The target is a DUF1993 domain-containing protein from sordariomyceta.

Target sequence: MADINIHDITIGIYTKGLTVLLHILQKSAAHPDASTFPAARLIDDMLPLSFHVQSVSHTVCKSLRKLGLDNIPDMQDSECTMEEVIARVERTLELVRGVGAETMDGREGVRVRMPGGDVSGKQFVLGFAVPNFFFHLQTVYAILRMRGVGLGKEDYLTGWAGEWDREV

Starting minibinder: MSDRERYEEIYELLKKVAEKDFPEIDEEKKEALVEKLTMKAMRIYKDNGVLPKDVLADIAEELVDALEEAEEEEEE

Here is the predicted structure of the unmutated complex.
């Protein structure tokens, strides 16, 4: 039985999650009210959809930088249309798909500097980065669902199964 | 709360992070980085009308990253 490694819990999760986010955004862009979605928020004291998409992207990039990878792009936070947020997700997905398992080997043990002290790469990923990634991803889903986009749990879950050629 | 009061509250919070985690970095450089990240937080607030605590925590992490880079530059 193969062990779960740092690549599985970073690149593996991010690749599937970004693919799901892309699908959700693309489906939502067809909605007649789509021009209102980048500025939409779940409640007044949370930030808009565009911020949450940016935060997904930043969480991915921060994970790679904190785990010691070089040449991770610094994406500007300027999106105000659905086309622009989709393009950002596409750029983030391309970055993640370029990272192989050998690149990630051993990085679960790197030292990650955080406010208040150091943690291991594994602690950073499992205790902050992955939960943060899902928080923002789910917030995007929730905003769009609240705004009347015909999203269901299948739109979210099918992408995680990938292209399984099986029936339940 | 006024913009000035909000700026000062954020500045003090970020300054405490910098002092605790990077006590040996040059004081002028430390203060410049704290001011830079405080201004970033204020722009988010002004653009969106709100500054959530988790976003401020993200800013604090960015400050740590910038201070870490500054610390590496001071080592020869």
């Amino acid at each position: 039985m193969a062990d779960i490694n740092i690549h599985d819990i970073t690149i593996g999760i991010y690749t599937k999650g970004l693919t799901v986010l892309l699908h959700i955004l693309q489906k939502s862009a067809a909605h007649p009210d789509a021009s209102t979605f980048p500025a939409a928020r779940l409640i007044d004291d949370m930030l808009p959809l565009s911020f949450h998409v940016q935060s997904v992207s930043h969480t991915v990039c921060k994970s790679l930088r904190k785990l010691g990878l070089d040449n991770i792009p610094d994406m500007q936070d300027s999106e105000c249309t659905m086309e622009e947020v989709i393009a950002r997700v596409e750029r983030t997905l391309e970055l993640v798909r370029g990272v192989g398992a050998e690149t990630m080997d051993g990085r679960e043990g790197v030292r990650v500097r955080m406010p208040g002290g150091d943690v291991s790469g594994k602690q950073f990923v499992l205790g902050f980065a992955v939960p943060n990634f899902f928080f923002h991803l789910q917030t995007v889903y929730a905003i769009l669902r609240m705004r009347g986009v015909g999203l269901g749990k299948e739109d979210y879950l099918t992408g995680w199964a990938g292209e399984w050629d099986r029936e339940v | 709360m006024s913009d000035r009061e909000r700026y000062e509250e954020i500045y003090e919070l970020l300054k405490k992070v910098a002092e605790k985690d990077f006590p040996e970095i040059d004081e002028e450089k430390k203060e410049a980085l704290v001011e830079k990240l405080t201004m970033k937080a204020m722009r988010i607030y002004k653009d969106n009308g709100v500054l959530p605590k988790d976003v401020l925590a993200d800013i604090a992490e960015e400050l740590v990253d910038a201070l870490e880079e500054a610390e590496e530059e001071e080592e020869e």

Every structure and outcome here is computed, and no affinity has been measured.

## Variant 1: positions 50 and 65

What happens when the starting binder, our first incumbent, receives V50→F and D65→H?

Prediction: Computed binding goes down sharply. In the incumbent, loop residue V50 rests against the target's D45 and L47, while D65 on helix 3 forms a salt bridge with the target's K66. The model cannot place the variant reliably, so either the added bulk or the lost charge could be responsible.

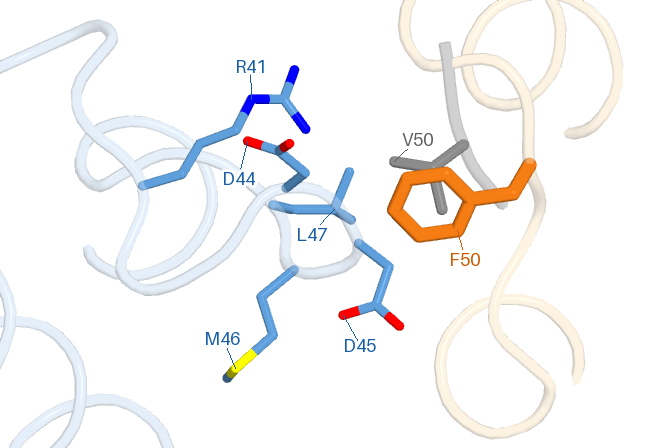
V50→F near the target's D45 and L47, with the old side chain in gray, the new one in orange and target residues in blue. Here and below, any dashes link polar atoms that lie close in one sampled model; the text counts only contacts that most of the models share.

## Variant 2: positions 54 and 60

How does helix 3 take D54→E and A60→H?

Prediction: The variant is expected to be a much weaker binder. D54 only grazes the target's H136, and A60 its P115. Both replacements are larger, but with no dependable model of the complex, crowding is only a guess.

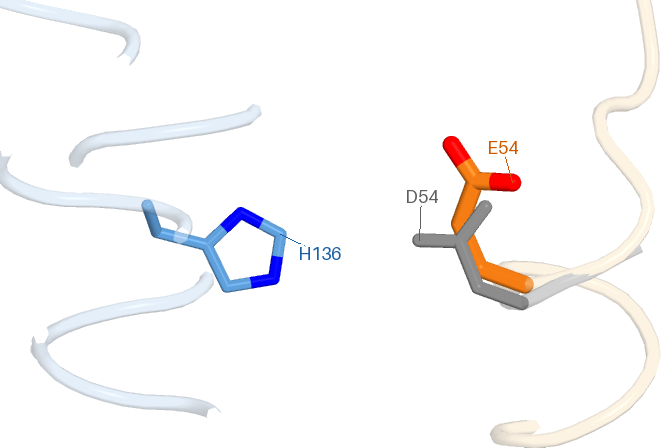
D54→E beside the target's H136.

## Variant 3: positions 60 and 61

What about A60→S with E61→D?

Prediction: Computed binding holds about level, and the incumbent stays. Like alanine, S60 just brushes the target's P115. The shorter D61 keeps the glutamate's contacts with the target's M114 and P115 and its salt bridge to K62, adding another to K66 without evident benefit.

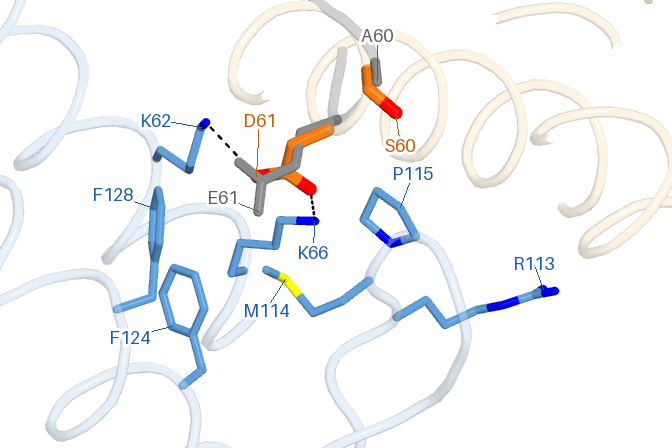
E61→D and A60→S near the target's K62, K66, M114 and P115.

## Variant 4: positions 20 and 58

What do K20→R on helix 1 and D58→E on helix 3 do together?

Prediction: The pair is predicted to strengthen binding, and this variant becomes the incumbent. K20 has no consistent partner, whereas R20 lightly touches the target's P115 and G116. D58 only skims the target's K62 and F128, but the longer E58 lies against F128 and hydrogen-bonds to N132. Extra reach may help, though neither replacement is tested alone.

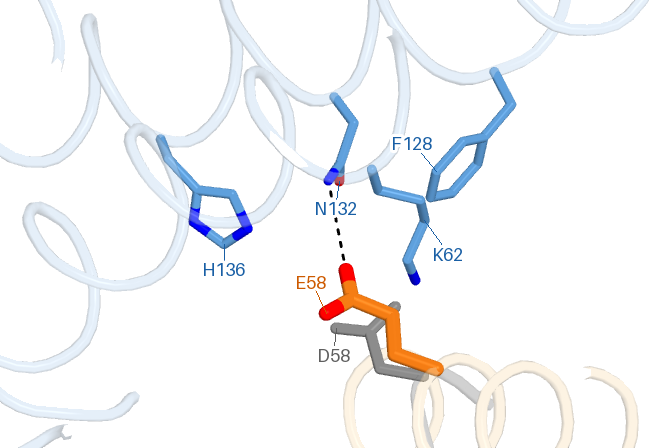
D58→E among the target's K62, F128, N132 and H136.

## Variant 5: positions 54 and 65

What if two acids become neutral amides, with D54→N and D65→N?

Prediction: The variant is far less likely to bind, by the model, which finds no convincing placement for it. In the incumbent, D54 has no lasting target contact, while D65 pairs with the target's K66. Losing that charge pair is a plausible cause, but D54→N may contribute.

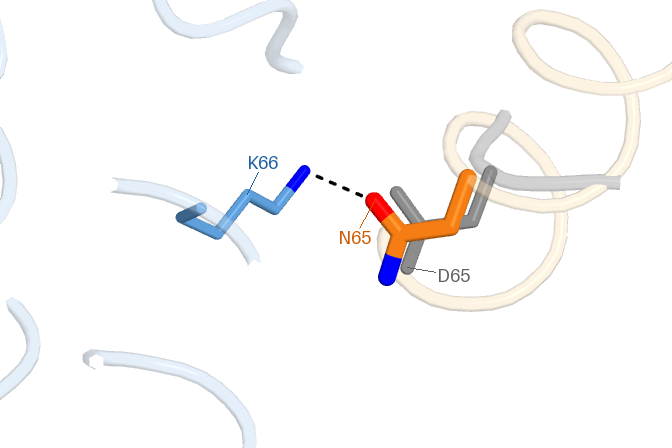
D65→N next to the target's K66.

## Variant 6: positions 44 and 48

How does helix 2 respond to I44→W and N48→W?

Prediction: Computed binding falls steeply. In the incumbent, I44 meets the target's F51, and N48 leans on its L47 while hydrogen-bonding through the backbone to its R41. Two tryptophans may be too much for this patch, although the variant's position is too uncertain to tell.

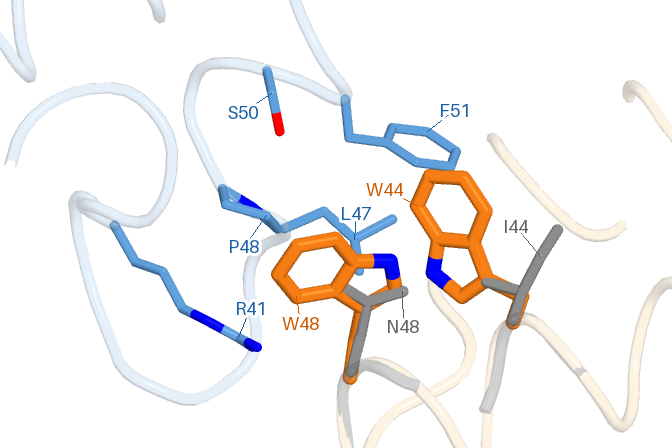
N48→W and I44→W, laid onto the earlier design's pose, near the target's R41, L47 and F51.

## Variant 7: positions 20 and 50

What comes of combining R20→M and V50→N?

Prediction: These replacements are predicted to weaken binding greatly. Methionine removes a charge near the target's P115 and G116, and asparagine puts a polar group where valine meets the target's L47. No trustworthy complex emerges to separate their effects.

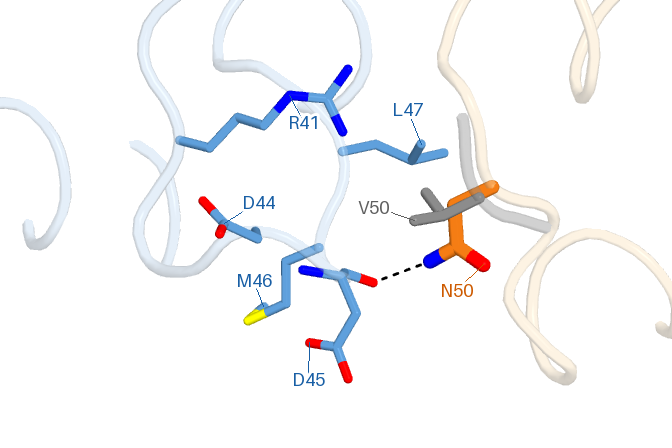
V50→N by the target's D45 and L47.

## Variant 8: position 58

What does an aromatic ring do on helix 3, with E58→F?

Prediction: Computed binding goes down. Binder F58 settles against the target's H58 and K62, giving up the glutamate's contact with F128 and hydrogen bond to N132. The binder's E61 now reaches F128, apparently without compensating. A side chain able to hydrogen-bond may suit this partly polar site better.

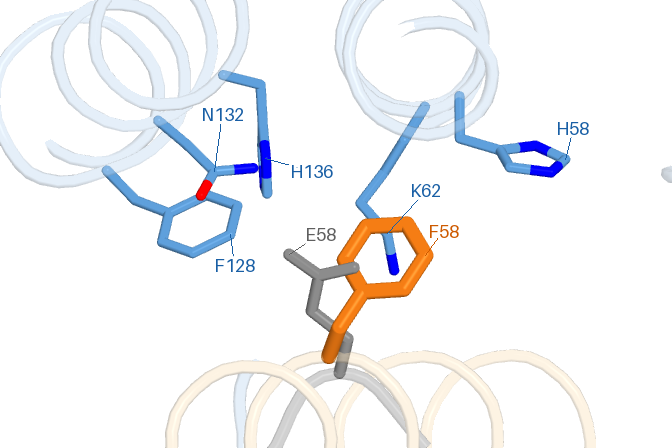
E58→F among the target's H58, K62, F128 and N132.

## Variant 9: position 64

How much does one extra carbon matter in V64→I?

Prediction: The variant is expected to bind far more weakly. On helix 3, V64 nestles against the target's R113, M114 and P115, but isoleucine keeps only P115. The binder's D21 loses its hydrogen bond to the target's G116 backbone, and E61 loses contact with M114. Although E68 gains a salt bridge to the target's R113, the larger side chain seems to disturb a close fit.

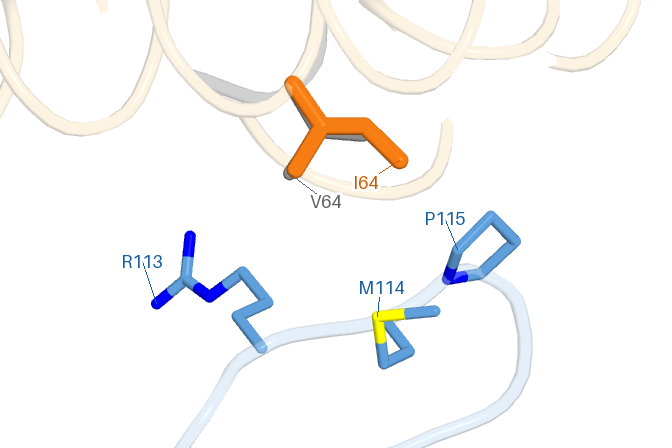
V64→I facing the target's R113, M114 and P115.

## Variant 10: position 50

What does V50→N do alone?

Prediction: By the model, binding becomes much less likely. N50 hydrogen-bonds to the backbone of the target's D45 but loses the valine's contact with L47, and the binder's E58 parts from the target's F128. The new bond appears a poor trade for hydrophobic contact.

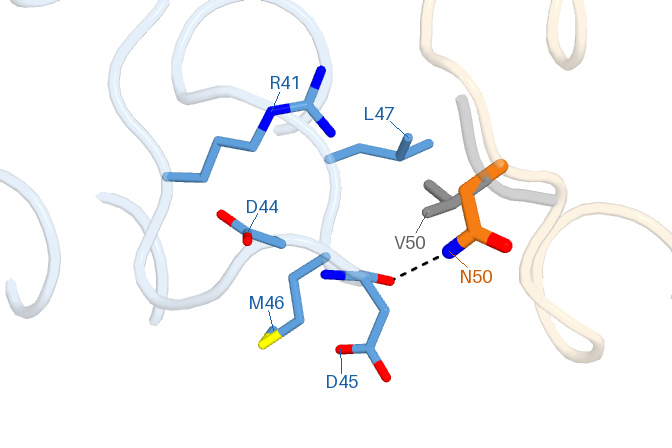
V50→N alongside the target's D45 and L47.

## Variant 11: positions 20 and 55

How do two large rings fare, in R20→W and V55→Y?

Prediction: A weaker binder is expected. W20 rests on the target's G116, and Y55 on helix 3 meets its F51, as valine does. Elsewhere, binder E58 trades the target's F128 for a hydrogen bond to H136, and binder N48 loses its backbone bond to R41. Despite other added contacts, the rings may shift the binder unfavorably.

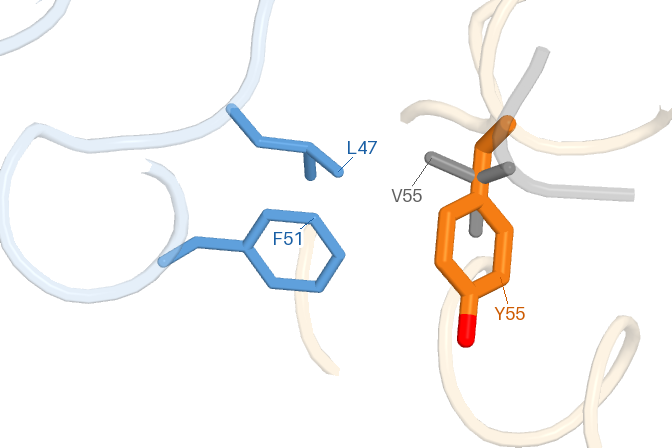
V55→Y near the target's L47 and F51.

## Variant 12: position 61

What happens when E61→I swaps an acid for a hydrophobic side chain?

Prediction: Computed binding goes up, giving a new incumbent. I61 gives up the salt bridge to the target's K62 but fits against K62, M114, P115 and F128. The binder's D65 picks up that bridge, and its V17 now touches the target's P115. These largely nonpolar surroundings probably suit isoleucine better than either acid.

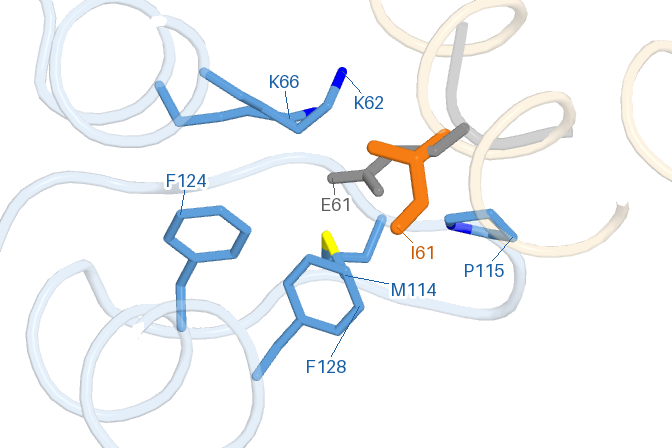
E61→I among the target's K62, M114, P115 and F128.

## Variant 13: position 22

What does F22→D do in the loop after helix 1?

Prediction: Computed binding is essentially unchanged, so F22 stays. Its ring lies against the target's R113, whereas D22 finds no regular partner. The neighboring D21 exchanges its hydrogen bonds with the target's R113 and G116 for a salt bridge to R113, which may offset the loss.

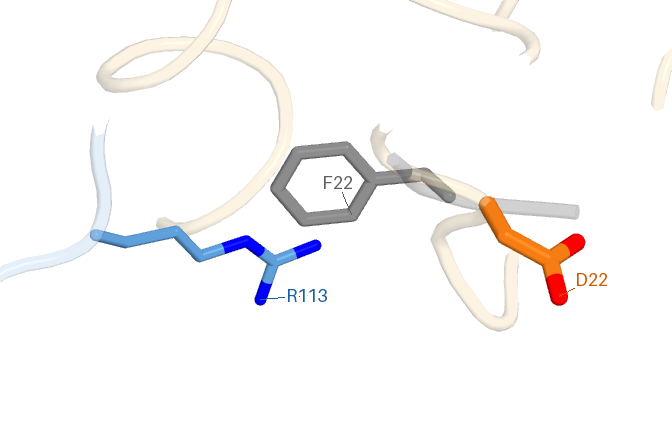
F22→D near the target's R113.

## Variant 14: positions 44 and 68

What follows from I44→E together with E68→Q?

Prediction: The combination is predicted to weaken binding severely. Q68 still lies along the target's R113, but E44 keeps little of the isoleucine's contact with the target's F51. Binder E58 also leaves the target's F128. An acid beside a nonpolar ring is a likely problem, though removing a negative charge near R113 could matter too.

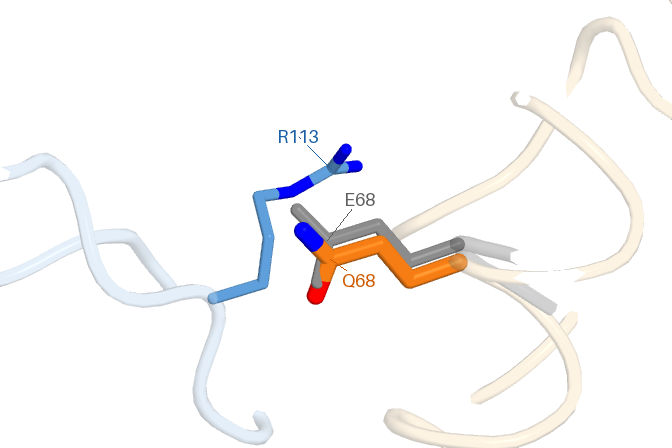
E68→Q beside the target's R113.

## Variant 15: position 61

What if the side chain is trimmed, with I61→A?

Prediction: The variant is less likely to bind, by the model. Of the target's K62, M114, P115 and F128, alanine reaches only P115. The binder's V17 loses its contact with P115, and its D65 loses the bridge to K62. Isoleucine's advantage therefore seems to come from filling space, beyond simply removing a charge.

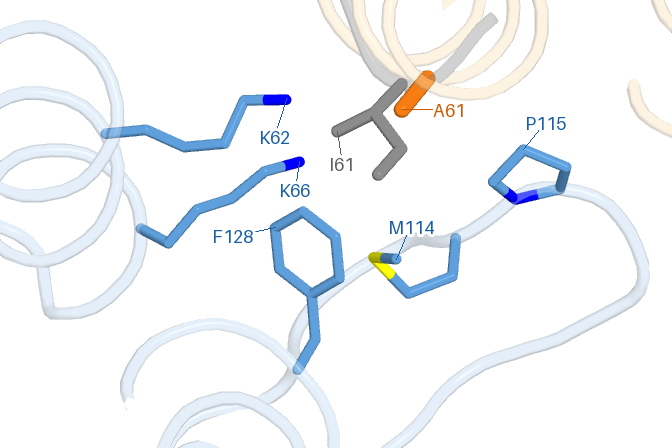
I61→A near the target's K62, M114, P115 and F128.

## Variant 16: positions 50 and 55

How does the binder handle V50→K and V55→W?

Prediction: Computed binding drops a long way. K50 lies by the target's D44 and D45 without forming a salt bridge, and it leaves L47. W55 covers the target's L47 and F51. Binder N48 changes how it bonds to the target's R41, and binder E58 moves from F128 to H136. That echoes the variant carrying V55→Y, suggesting that bulk here displaces other contacts, though V50→K may share the blame.

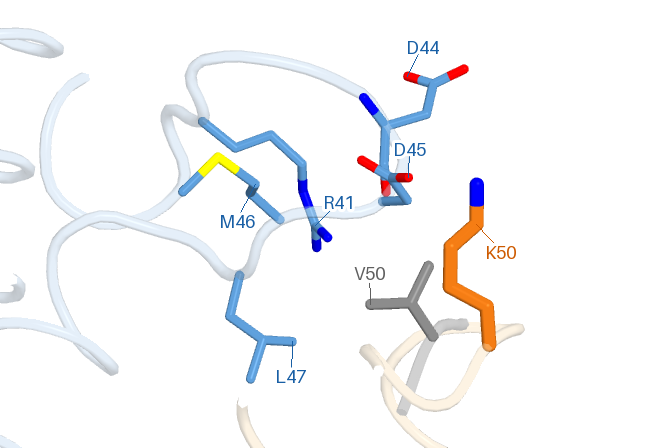
V50→K by the target's D44, D45 and L47.

## Variant 17: positions 58 and 62

What do E58→Y and E62→D bring to helix 3?

Prediction: This variant is expected to be a stronger binder, and it takes over as incumbent. Y58 gives up the hydrogen bond to the target's N132 but makes one to its H58 backbone, while lying against K62 and F128. Binder D62 forms a salt bridge with the target's K62, which E62 hardly reaches. Tyrosine's hydroxyl may supply what phenylalanine lacks, but the two replacements cannot be credited separately.

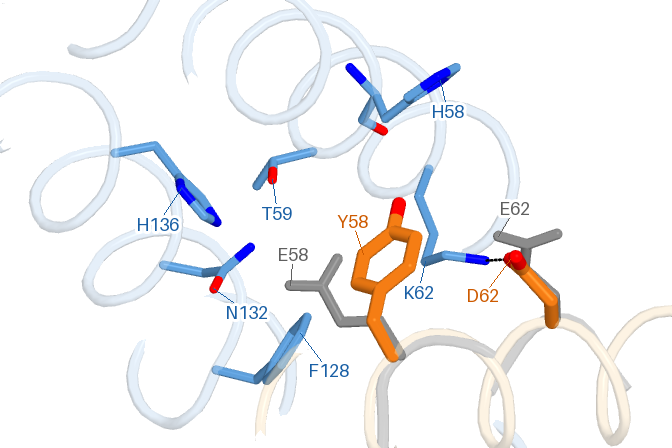
E58→Y and E62→D near the target's H58, K62 and F128.

## The resulting design

The best design overall carries K20→R, D58→Y, E61→I and E62→D. Its interface is modelled with confidence, and it is predicted to bind far more strongly than the starting minibinder.

Final sequence: MSDRERYEEIYELLKKVAERDFPEIDEEKKEALVEKLTMKAMRIYKDNGVLPKDVLAYIAIDLVDALEEAEEEEEE

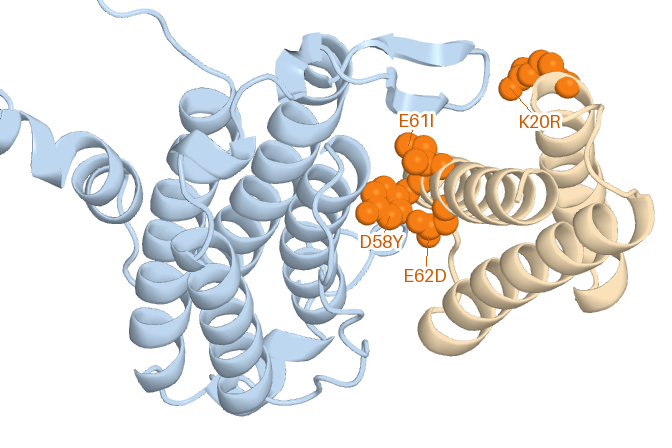
The final complex, with the target in pale blue, the binder in pale orange and side chains that differ from the start as orange spheres.

## What this target wants

The predictions favor a snug hydrophobic center. Isoleucine at binder position 61 fills the space among the target's K62, M114, P115 and F128, while valine at 64 fits against R113, M114 and P115. Position 58 seems to do best with a side chain that both reaches F128 and makes a hydrogen bond.

Around this center, the favored design pairs binder acids with target bases: D62 with K62, D65 with K62 and K66, and E71 with R113. The binder's D21 also hydrogen-bonds to the target's R113 and G116, while its F22 appears replaceable.

At the target's L47 and F51, the model prefers the binder's original aliphatic residues, I44, V50 and V55, along with N48.

The clearest things to avoid, by these predictions, are asparagine at 50, isoleucine at 64, alanine at 61 and phenylalanine at 58. Large rings at 44, 48, 50 or 55, charges at 44 or 50, and removal of the acid at 65 also look unfavorable, though that evidence comes only from paired replacements.